# A nanobody against the helical face of a HicA toxin

A tryptophan lay at the heart of this site, a broad aromatic surface among helices bearing both greasy and charged side chains. The target was a bacterial HicA family toxin from a type II toxin-antitoxin system, and the binder was a 125-residue nanobody.

Target sequence: MGKVERHELWMRLANRPNSVRLEELDQLLRLFGWELHNVRGSHHHYRRGAARLSIPLHRPTLKAVYVRRALAVMQEQIDDA

Starting nanobody: QVQLVESGGGSVQAGGSLRLSCVASGDTRRINMQGWFRQAPGKEREGVAALYWRRKSPYYADSVKGRFTVSLDNAKNTVYLQMNSLKPEDTALYYCAAFVLVHDTGDPGELQNYWGQGTQVTVSA

Folding the sequences together gives this model.
Amino acid sequence: MGKVERHELWMRLANRPNSVRLEELDQLLRLFGWELHNVRGSHHHYRRGAARLSIPLHRPTLKAVYVRRALAVMQEQIDDA
Amino acid sequence: QVQLVESGGGSVQAGGSLRLSCVASGDTRRINMQGWFRQAPGKEREGVAALYWRRKSPYYADSVKGRFTVSLDNAKNTVYLQMNSLKPEDTALYYCAAFVLVHDTGDPGELQNYWGQGTQVTVSA
Repeated sequence: MGKVERHELWMRLANRPNSVRLEELDQLLRLFGWELHNVRGSHHHYRRGAARLSIPLHRPTLKAVYVRRALAVMQEQIDDA
Repeated sequence: QVQLVESGGGSVQAGGSLRLSCVASGDTRRINMQGWFRQAPGKEREGVAALYWRRKSPYYADSVKGRFTVSLDNAKNTVYLQMNSLKPEDTALYYCAAFVLVHDTGDPGELQNYWGQGTQVTVSA
């Protein structure tokens, strides 16, 4: 697994939000400072300071709505940087 | 609804320059970010450059830094991509994209994306 800049990975996933695996989104979330806090059932609960984000696992790829929410939150981090 | 129309593609020799334009229409006040993506034959579409409303400087992919410049003419709702020192590896279909943050109540918003039809850039050796 090569080194990937967070903006590059963000744009890659934004290009295909209905074709994203959990592993890809997890990698991106970690690059933006999110940590997996716990997993309850299928729900993967991430946190960054006081911010929280929940990603339900679906196979083979995540439902696009959850990917789009995560991308939106990380876009706001880009805008504020 | 946002509509995007790219123009300015063409054929040039290596070392040449091109300027792409992306005219946005519709509900453009809600755009949070606009970017340029490209798709070379046999490859996935990749991000090239992005312009964020609240950042001092745009984002560029490493492969184009120092050669490409993205800019905005807000009065014309037009985003430009100035491409200098073009290489054969820059040959691709170039897409303009706009990203709109759509909020529903209570939770983080959802990112919606809009795409143009693409404009071809061909760089010969």

Every structure and outcome described here came from a model's prediction, and none from experiment. Residues are numbered sequentially along each chain, without an antibody numbering scheme. All swaps were in the nanobody, each made on the best design so far, called the parent sequence.

## Aromatic residues facing Trp10 and its neighbours

The first design combined Tyr52Phe in CDR2 with Phe99Pro in CDR3. Tyr52 had rested against the target's Ile78, and Phe99 against its Trp10 and Ala14. With these swaps, the target was predicted to be held far more weakly. No reliable pose emerged, and both were dropped. Proline removes an aromatic face and constrains the backbone, making it the likelier, though unproven, culprit.

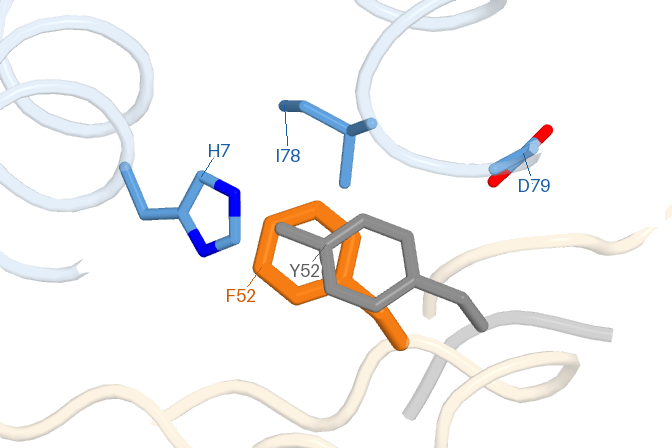
Tyr52Phe beside His7, Ile78 and Asp79, with the old side chain gray, the new one orange and target residues blue. In every panel, a dashed line is a polar contact in that particular model; only those that persist from model to model count as bonds in the text.

Next came Tyr59Arg with Gly109Ala. Tyr59 had covered the target's His7, Glu8 and Met11, while Gly109 grazed Arg69 and Ala72. Predicted binding dropped steeply, leaving no dependable complex, and the parent sequence stood. Arginine may have been a poor substitute for a ring lying across that patch.

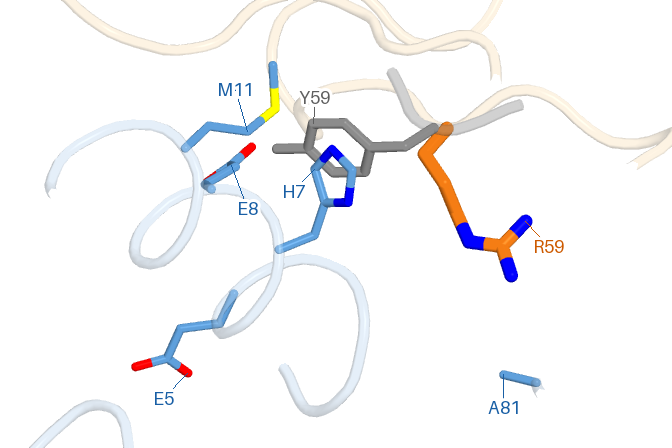
Tyr59Arg with target residues Glu5, His7, Glu8, Met11 and Ala81.

## The flanks at Arg68 and Ile78

Gly109Pro and Gln112Tyr altered two lightly engaged CDR3 residues, the glycine near the target's Arg69 and Ala72 and the glutamine brushing Arg68. Carrying both, the binder was improved in predicted binding and became the parent sequence. Tyr112 lay against Arg68 while Pro109 stayed peripheral, although Leu111 and Asn113 each gave up a hydrogen bond to that arginine. Aromatic packing, a stiffer loop or both may have helped.

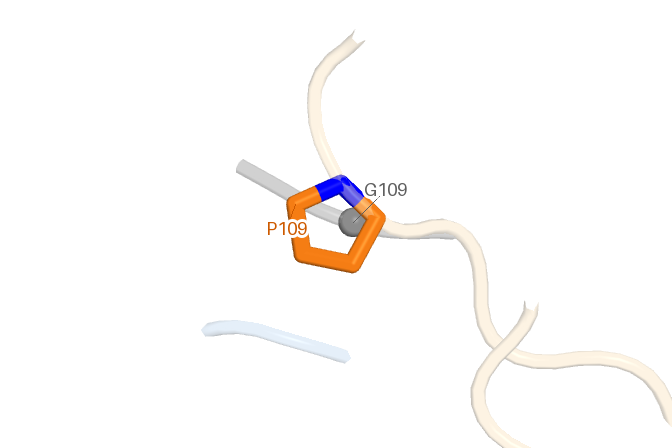
Gly109Pro, with no target residue close enough to be drawn.

Leu101Arg was paired with Glu110Tyr. Leu101 had touched the target's Ala72, and Glu110 had lain along Val65, Arg68 and Arg69, forming a salt bridge with Arg68. The modelled hold on the target became far weaker, and the pair was discarded. The binder could not be placed with confidence, perhaps because an acid had been removed from a basic patch.

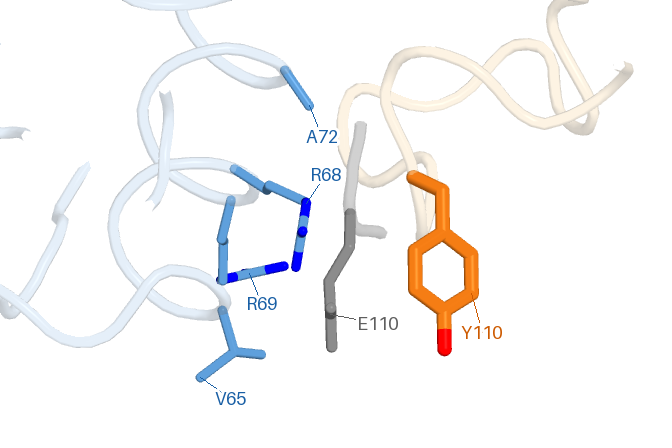
Glu110Tyr with target residues Val65, Arg68, Arg69 and Ala72.

Another design joined Tyr52Arg to Phe99Val. Tyr52 now hydrogen-bonded to the target's His7 and packed against His7 and Ile78, while Phe99 met Ala14. Computed binding fell sharply, with no credible pose, and neither swap was kept. Stripping rings from this largely nonpolar region was a plausible cause.

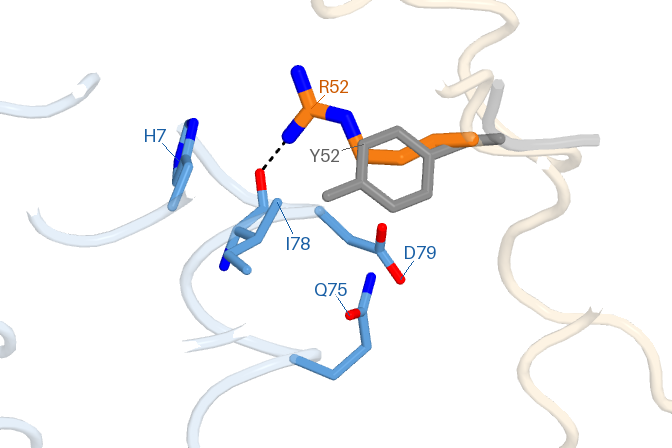
Tyr52Arg with target residues His7, Gln75, Ile78 and Asp79.

Lys56Tyr changed a CDR2 residue that had no lasting contact with the target. The binder was essentially unchanged in predicted binding, and the parent sequence kept its lysine. Tyrosine found no steady partner either, suggesting that this position lay outside the working interface.

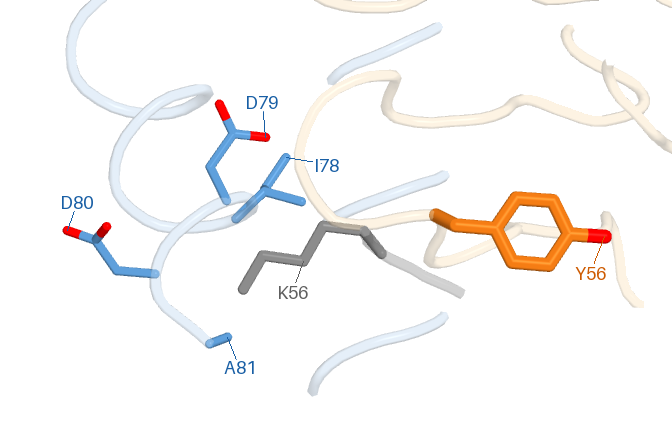
Lys56Tyr with target residues Ile78, Asp79, Asp80 and Ala81.

## The nonpolar surface from Met11 to Ala72

Leu111Phe enlarged a residue nestled among the target's Trp10, Leu71 and Ala72, its backbone hydrogen-bonded to that of Arg68. With this swap alone, the target was expected to be held far more weakly, and leucine stayed. No trustworthy pose remained. The hollow probably demanded a particular shape that a rigid ring could not supply.

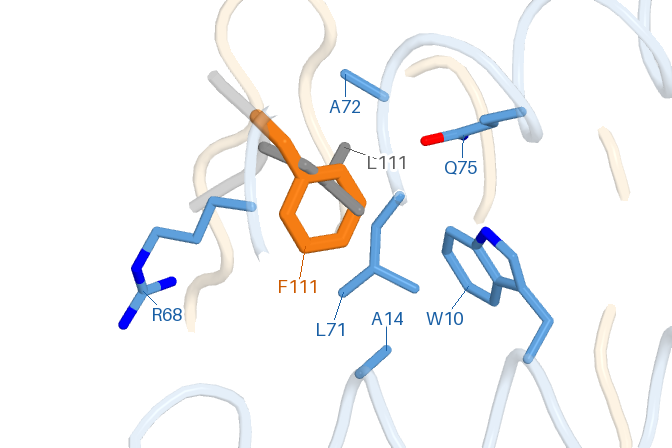
Leu111Phe with target residues Trp10, Ala14, Arg68, Leu71, Ala72 and Gln75.

Asn32Tyr in CDR1 accompanied Leu101Thr. Asn32 had skimmed the target's Gln75 and Asp79, and Leu101 had leaned on Ala72. Predicted binding dropped a long way, and both were set aside. Yet Tyr32 packed against Trp10, Gln75 and Asp79, and Thr101 hydrogen-bonded to Gln75. These new contacts did not explain the decline, though the shorter threonine no longer covered Ala72.

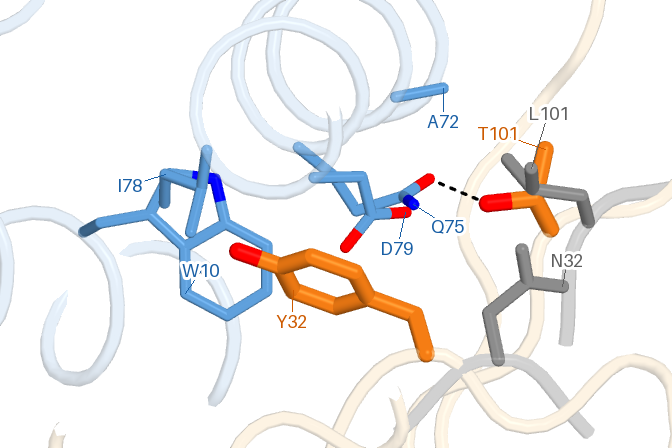
Asn32Tyr and Leu101Thr with target residues Trp10, Ala72, Gln75, Ile78 and Asp79.

Pro109Val replaced a residue in only glancing contact with the target's Arg68, Arg69 and Ala72. The binder came out about level with the parent sequence in modelled binding, so proline remained. Valine settled against Ala72, while the binder's Tyr52 lost its hold on His7. The position seemed to tolerate either compact side chain.

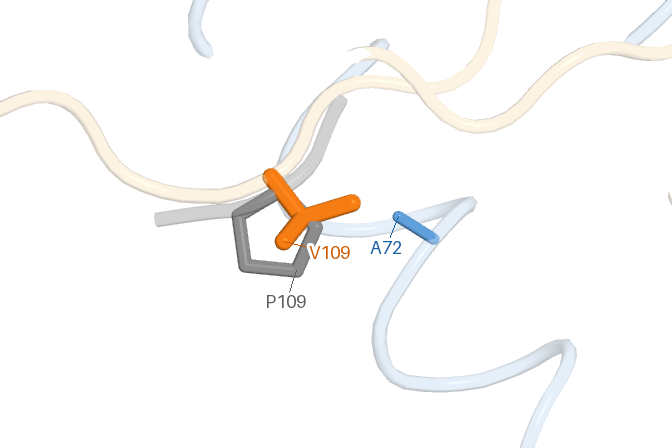
Pro109Val beside the target's Ala72.

Ala50Tyr was combined with Tyr112Val. Ala50 had sat against the target's Met11, and Tyr112 against Arg68. With the pair, the predicted grip was weaker, and neither was adopted. Val112 scarcely reached Arg68. Tyr50 still met Met11, now joined by the binder's Met33 and Phe99, but Tyr59 left Met11 while gaining a hydrogen bond to Glu8, and Tyr52 stopped packing against His7. Crowding at one site or lost cover at the other could have been responsible.

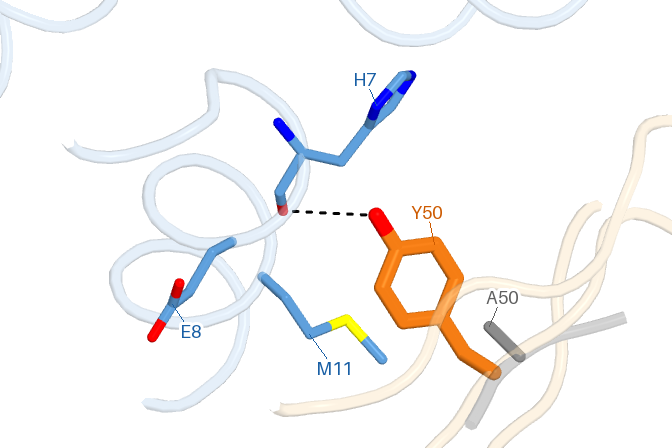
Ala50Tyr with target residues His7, Glu8 and Met11.

Leu111Ile moved a methyl branch in the side chain that fitted between the target's Trp10, Leu71 and Ala72. Computed binding dropped, and leucine was retained. Isoleucine preserved the backbone bond to Arg68 and the packing with Leu71 and Ala72, but lost Trp10. The binder's Arg45 also lost its hydrogen bond to Asn15. Together with the phenylalanine result, this suggested that shape mattered here beyond mere greasiness.

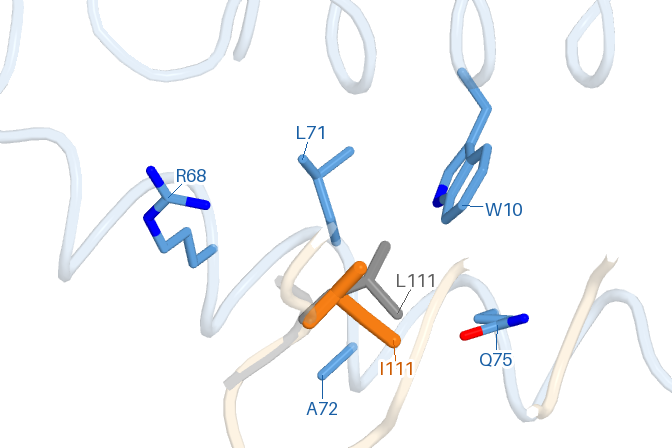
Leu111Ile with target residues Trp10, Arg68, Leu71, Ala72 and Gln75.

## CDR2 and the polar rim

Trp53Val shrank a CDR2 residue that made no persistent contact with the target. Carrying it, the binder was improved in predicted binding and became the parent sequence. Valine made no steady contact either, and the binder's Ala50 eased away from Met11. The contacts offered no explanation, though an effect on loop shape was conceivable.

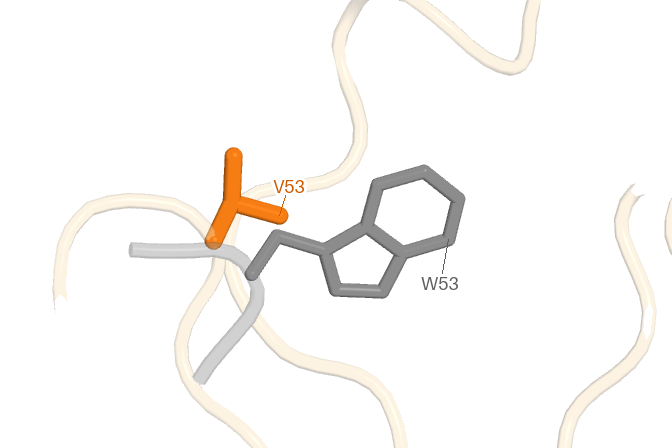
Trp53Val, with no target residue near enough to appear.

Ala50Trp put a large ring system where alanine now only grazed the target's Met11. The target was predicted to be held more weakly, so alanine stayed. Trp50 reached His7 and Met11, and the binder's Met33 gained Met11, but Tyr59 lost Met11 and Phe99 lost Trp10. As with tyrosine here, added bulk appeared to displace useful neighbours.

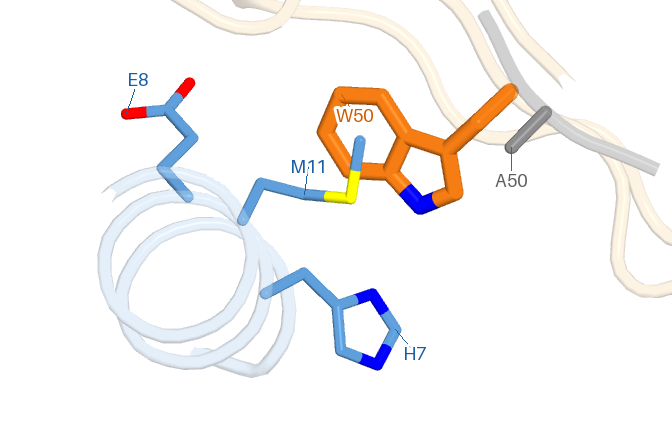
Ala50Trp with target residues His7, Glu8 and Met11.

Asn32Thr was tried with Tyr52Phe. Asn32 had been hydrogen-bonded to the target's Gln75, while Tyr52 bonded to His7 and packed against His7 and Ile78. Predicted binding rose, and both swaps entered the parent sequence. Thr32 bonded to Gln75 through backbone and side chain, and Phe52 lay against Trp10, Gln75 and Ile78. Nearby, the binder's Ala50, Arg55 and Tyr59 gained packing with Met11, Ile78 and Glu8, respectively. Either swap could have helped, and the result pointed to Phe99Pro as the likelier problem in the first design.

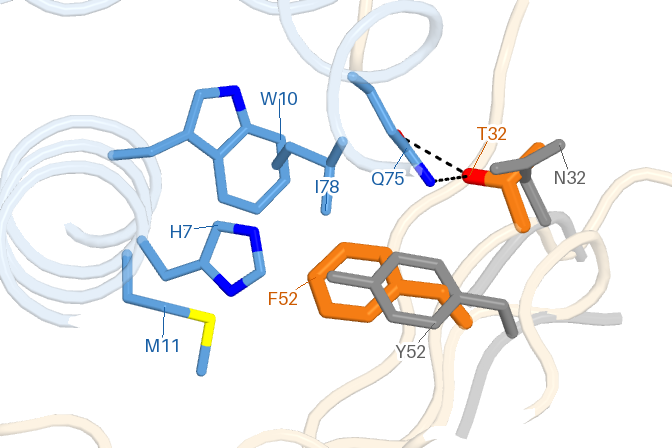
Tyr52Phe and Asn32Thr with target residues His7, Trp10, Met11, Gln75 and Ile78.

Arg55Lys came with Glu110Gly. Arg55 had packed against the target's Ile78 and Asp79 and bonded to the Ile78 backbone, while Glu110 lay on Arg68 and Arg69, salt-bridged to the latter. The binder was impaired in modelled binding, and the parent sequence stood. Lys55 held only the backbone of Ala81, Gly110 merely brushed the helix, and the binder's Pro108 shifted from Arg69 to Val65. Lost packing and the missing salt bridge were both plausible causes.

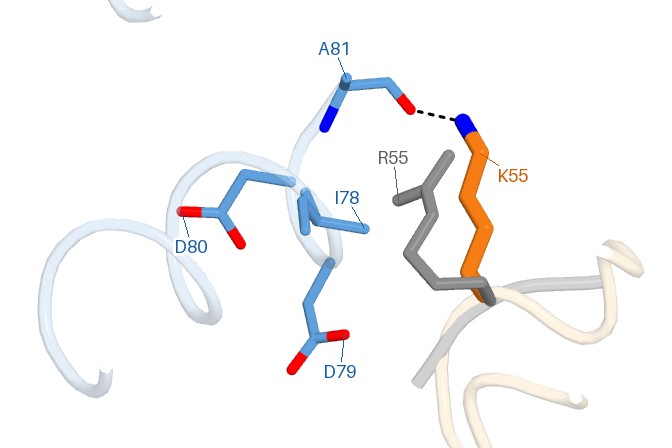
Arg55Lys with target residues Ile78, Asp79, Asp80 and Ala81.

Thr32Asn, Met33Val and Leu101Arg were made together. Thr32 had hydrogen-bonded to the target's Gln75, Met33 had just reached it, and Leu101 had rested on Ala72. With this set, the target was expected to be held more tightly, and all were carried forward. Arg101 ran along Ala72 and Glu76, bonded to Gln75 and formed a salt bridge with Asp79. Val33 packed against Trp10 and Gln75, while Asn32 made only faint contact and the binder's Arg55 released Ile78. Arginine suited the acidic rim, though its share of the gain was not isolated. Its earlier poor showing may have owed more to Glu110Tyr.

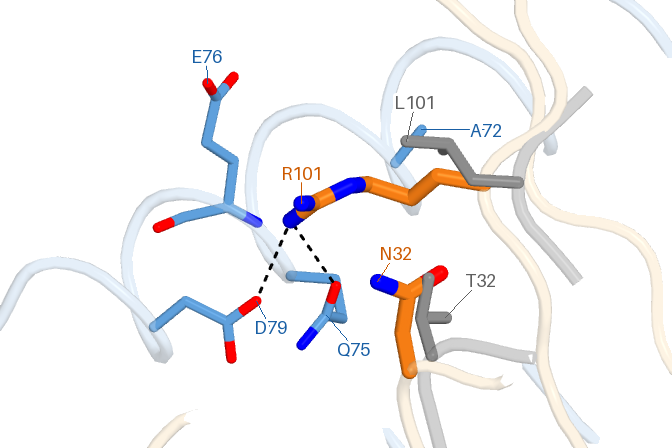
Leu101Arg and Thr32Asn with target residues Ala72, Gln75, Glu76 and Asp79.

Glu110Lys, Tyr112Trp and Asn113Ser altered one stretch of CDR3. Glu110 had lain on the target's Arg68 and Arg69 with a salt bridge to Arg68, Tyr112 had packed against Arg68, and Asn113 had bonded to the Ala14 backbone. Predicted binding plunged, no convincing pose was found, and the set was rejected. Lysine facing arginines probably brought repulsion, although the other swaps may have contributed.

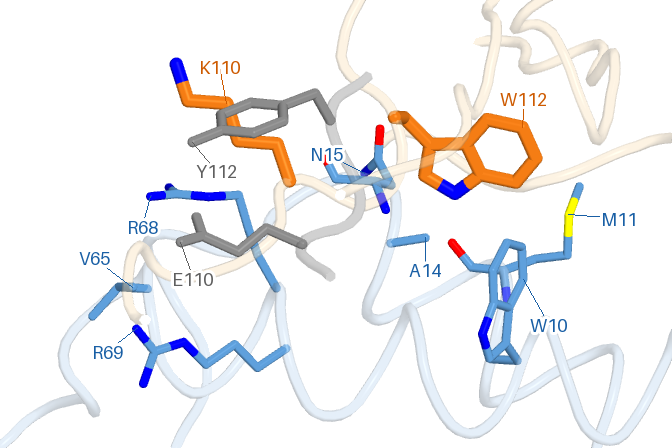
Glu110Lys and Tyr112Trp, laid onto the earlier design's pose, with target residues Trp10, Met11, Ala14, Asn15, Val65, Arg68 and Arg69.

## What the site asked of a binder

The best design differed from the start by Met33Val, Tyr52Phe, Trp53Val, Leu101Arg, Gly109Pro and Gln112Tyr. Its predicted binding was far better than that of the starting nanobody, and its interface was modelled with confidence.

Final nanobody: QVQLVESGGGSVQAGGSLRLSCVASGDTRRINVQGWFRQAPGKEREGVAALFVRRKSPYYADSVKGRFTVSLDNAKNTVYLQMNSLKPEDTALYYCAAFVRVHDTGDPPELYNYWGQGTQVTVSA

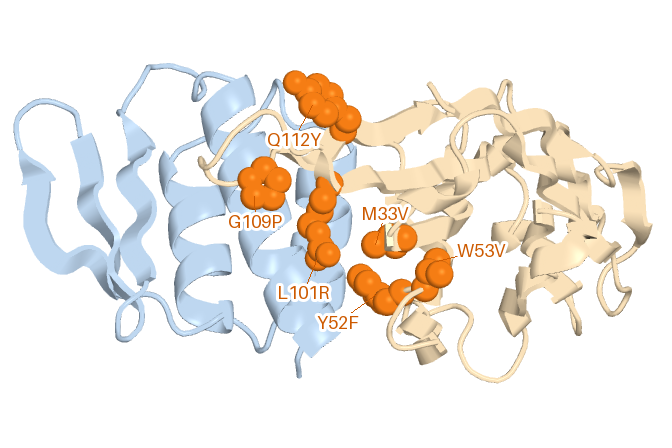
The final complex, with the target pale blue, the binder pale orange and side chains that differ from the start as orange spheres.

The predictions favored a fitted nonpolar collar around the target's Trp10, formed by the binder's Val33, Phe52, Phe99 and Leu111. Leucine at 111 had the most direct support, since both single replacements fared worse. Over the target's Met11, they favored a small residue at 50 beside Tyr59. The framework residues Phe37, Arg45 and Trp115 met the target's Asn15 but were never varied.

Around this core, the favored designs matched charges. The binder's Arg54, Arg55 and Arg101 faced the acidic stretch of Glu76, Asp79 and Asp80, while its Glu110 and aromatic Tyr112 met the basic patch around Arg68. Position 56 and, among compact residues, position 109 allowed some latitude. The predictions argued against bulk at 50 and reshaping at 111 and, less certainly because those swaps came in combinations, against losing the rings at 59 and 99 or the acid at 110.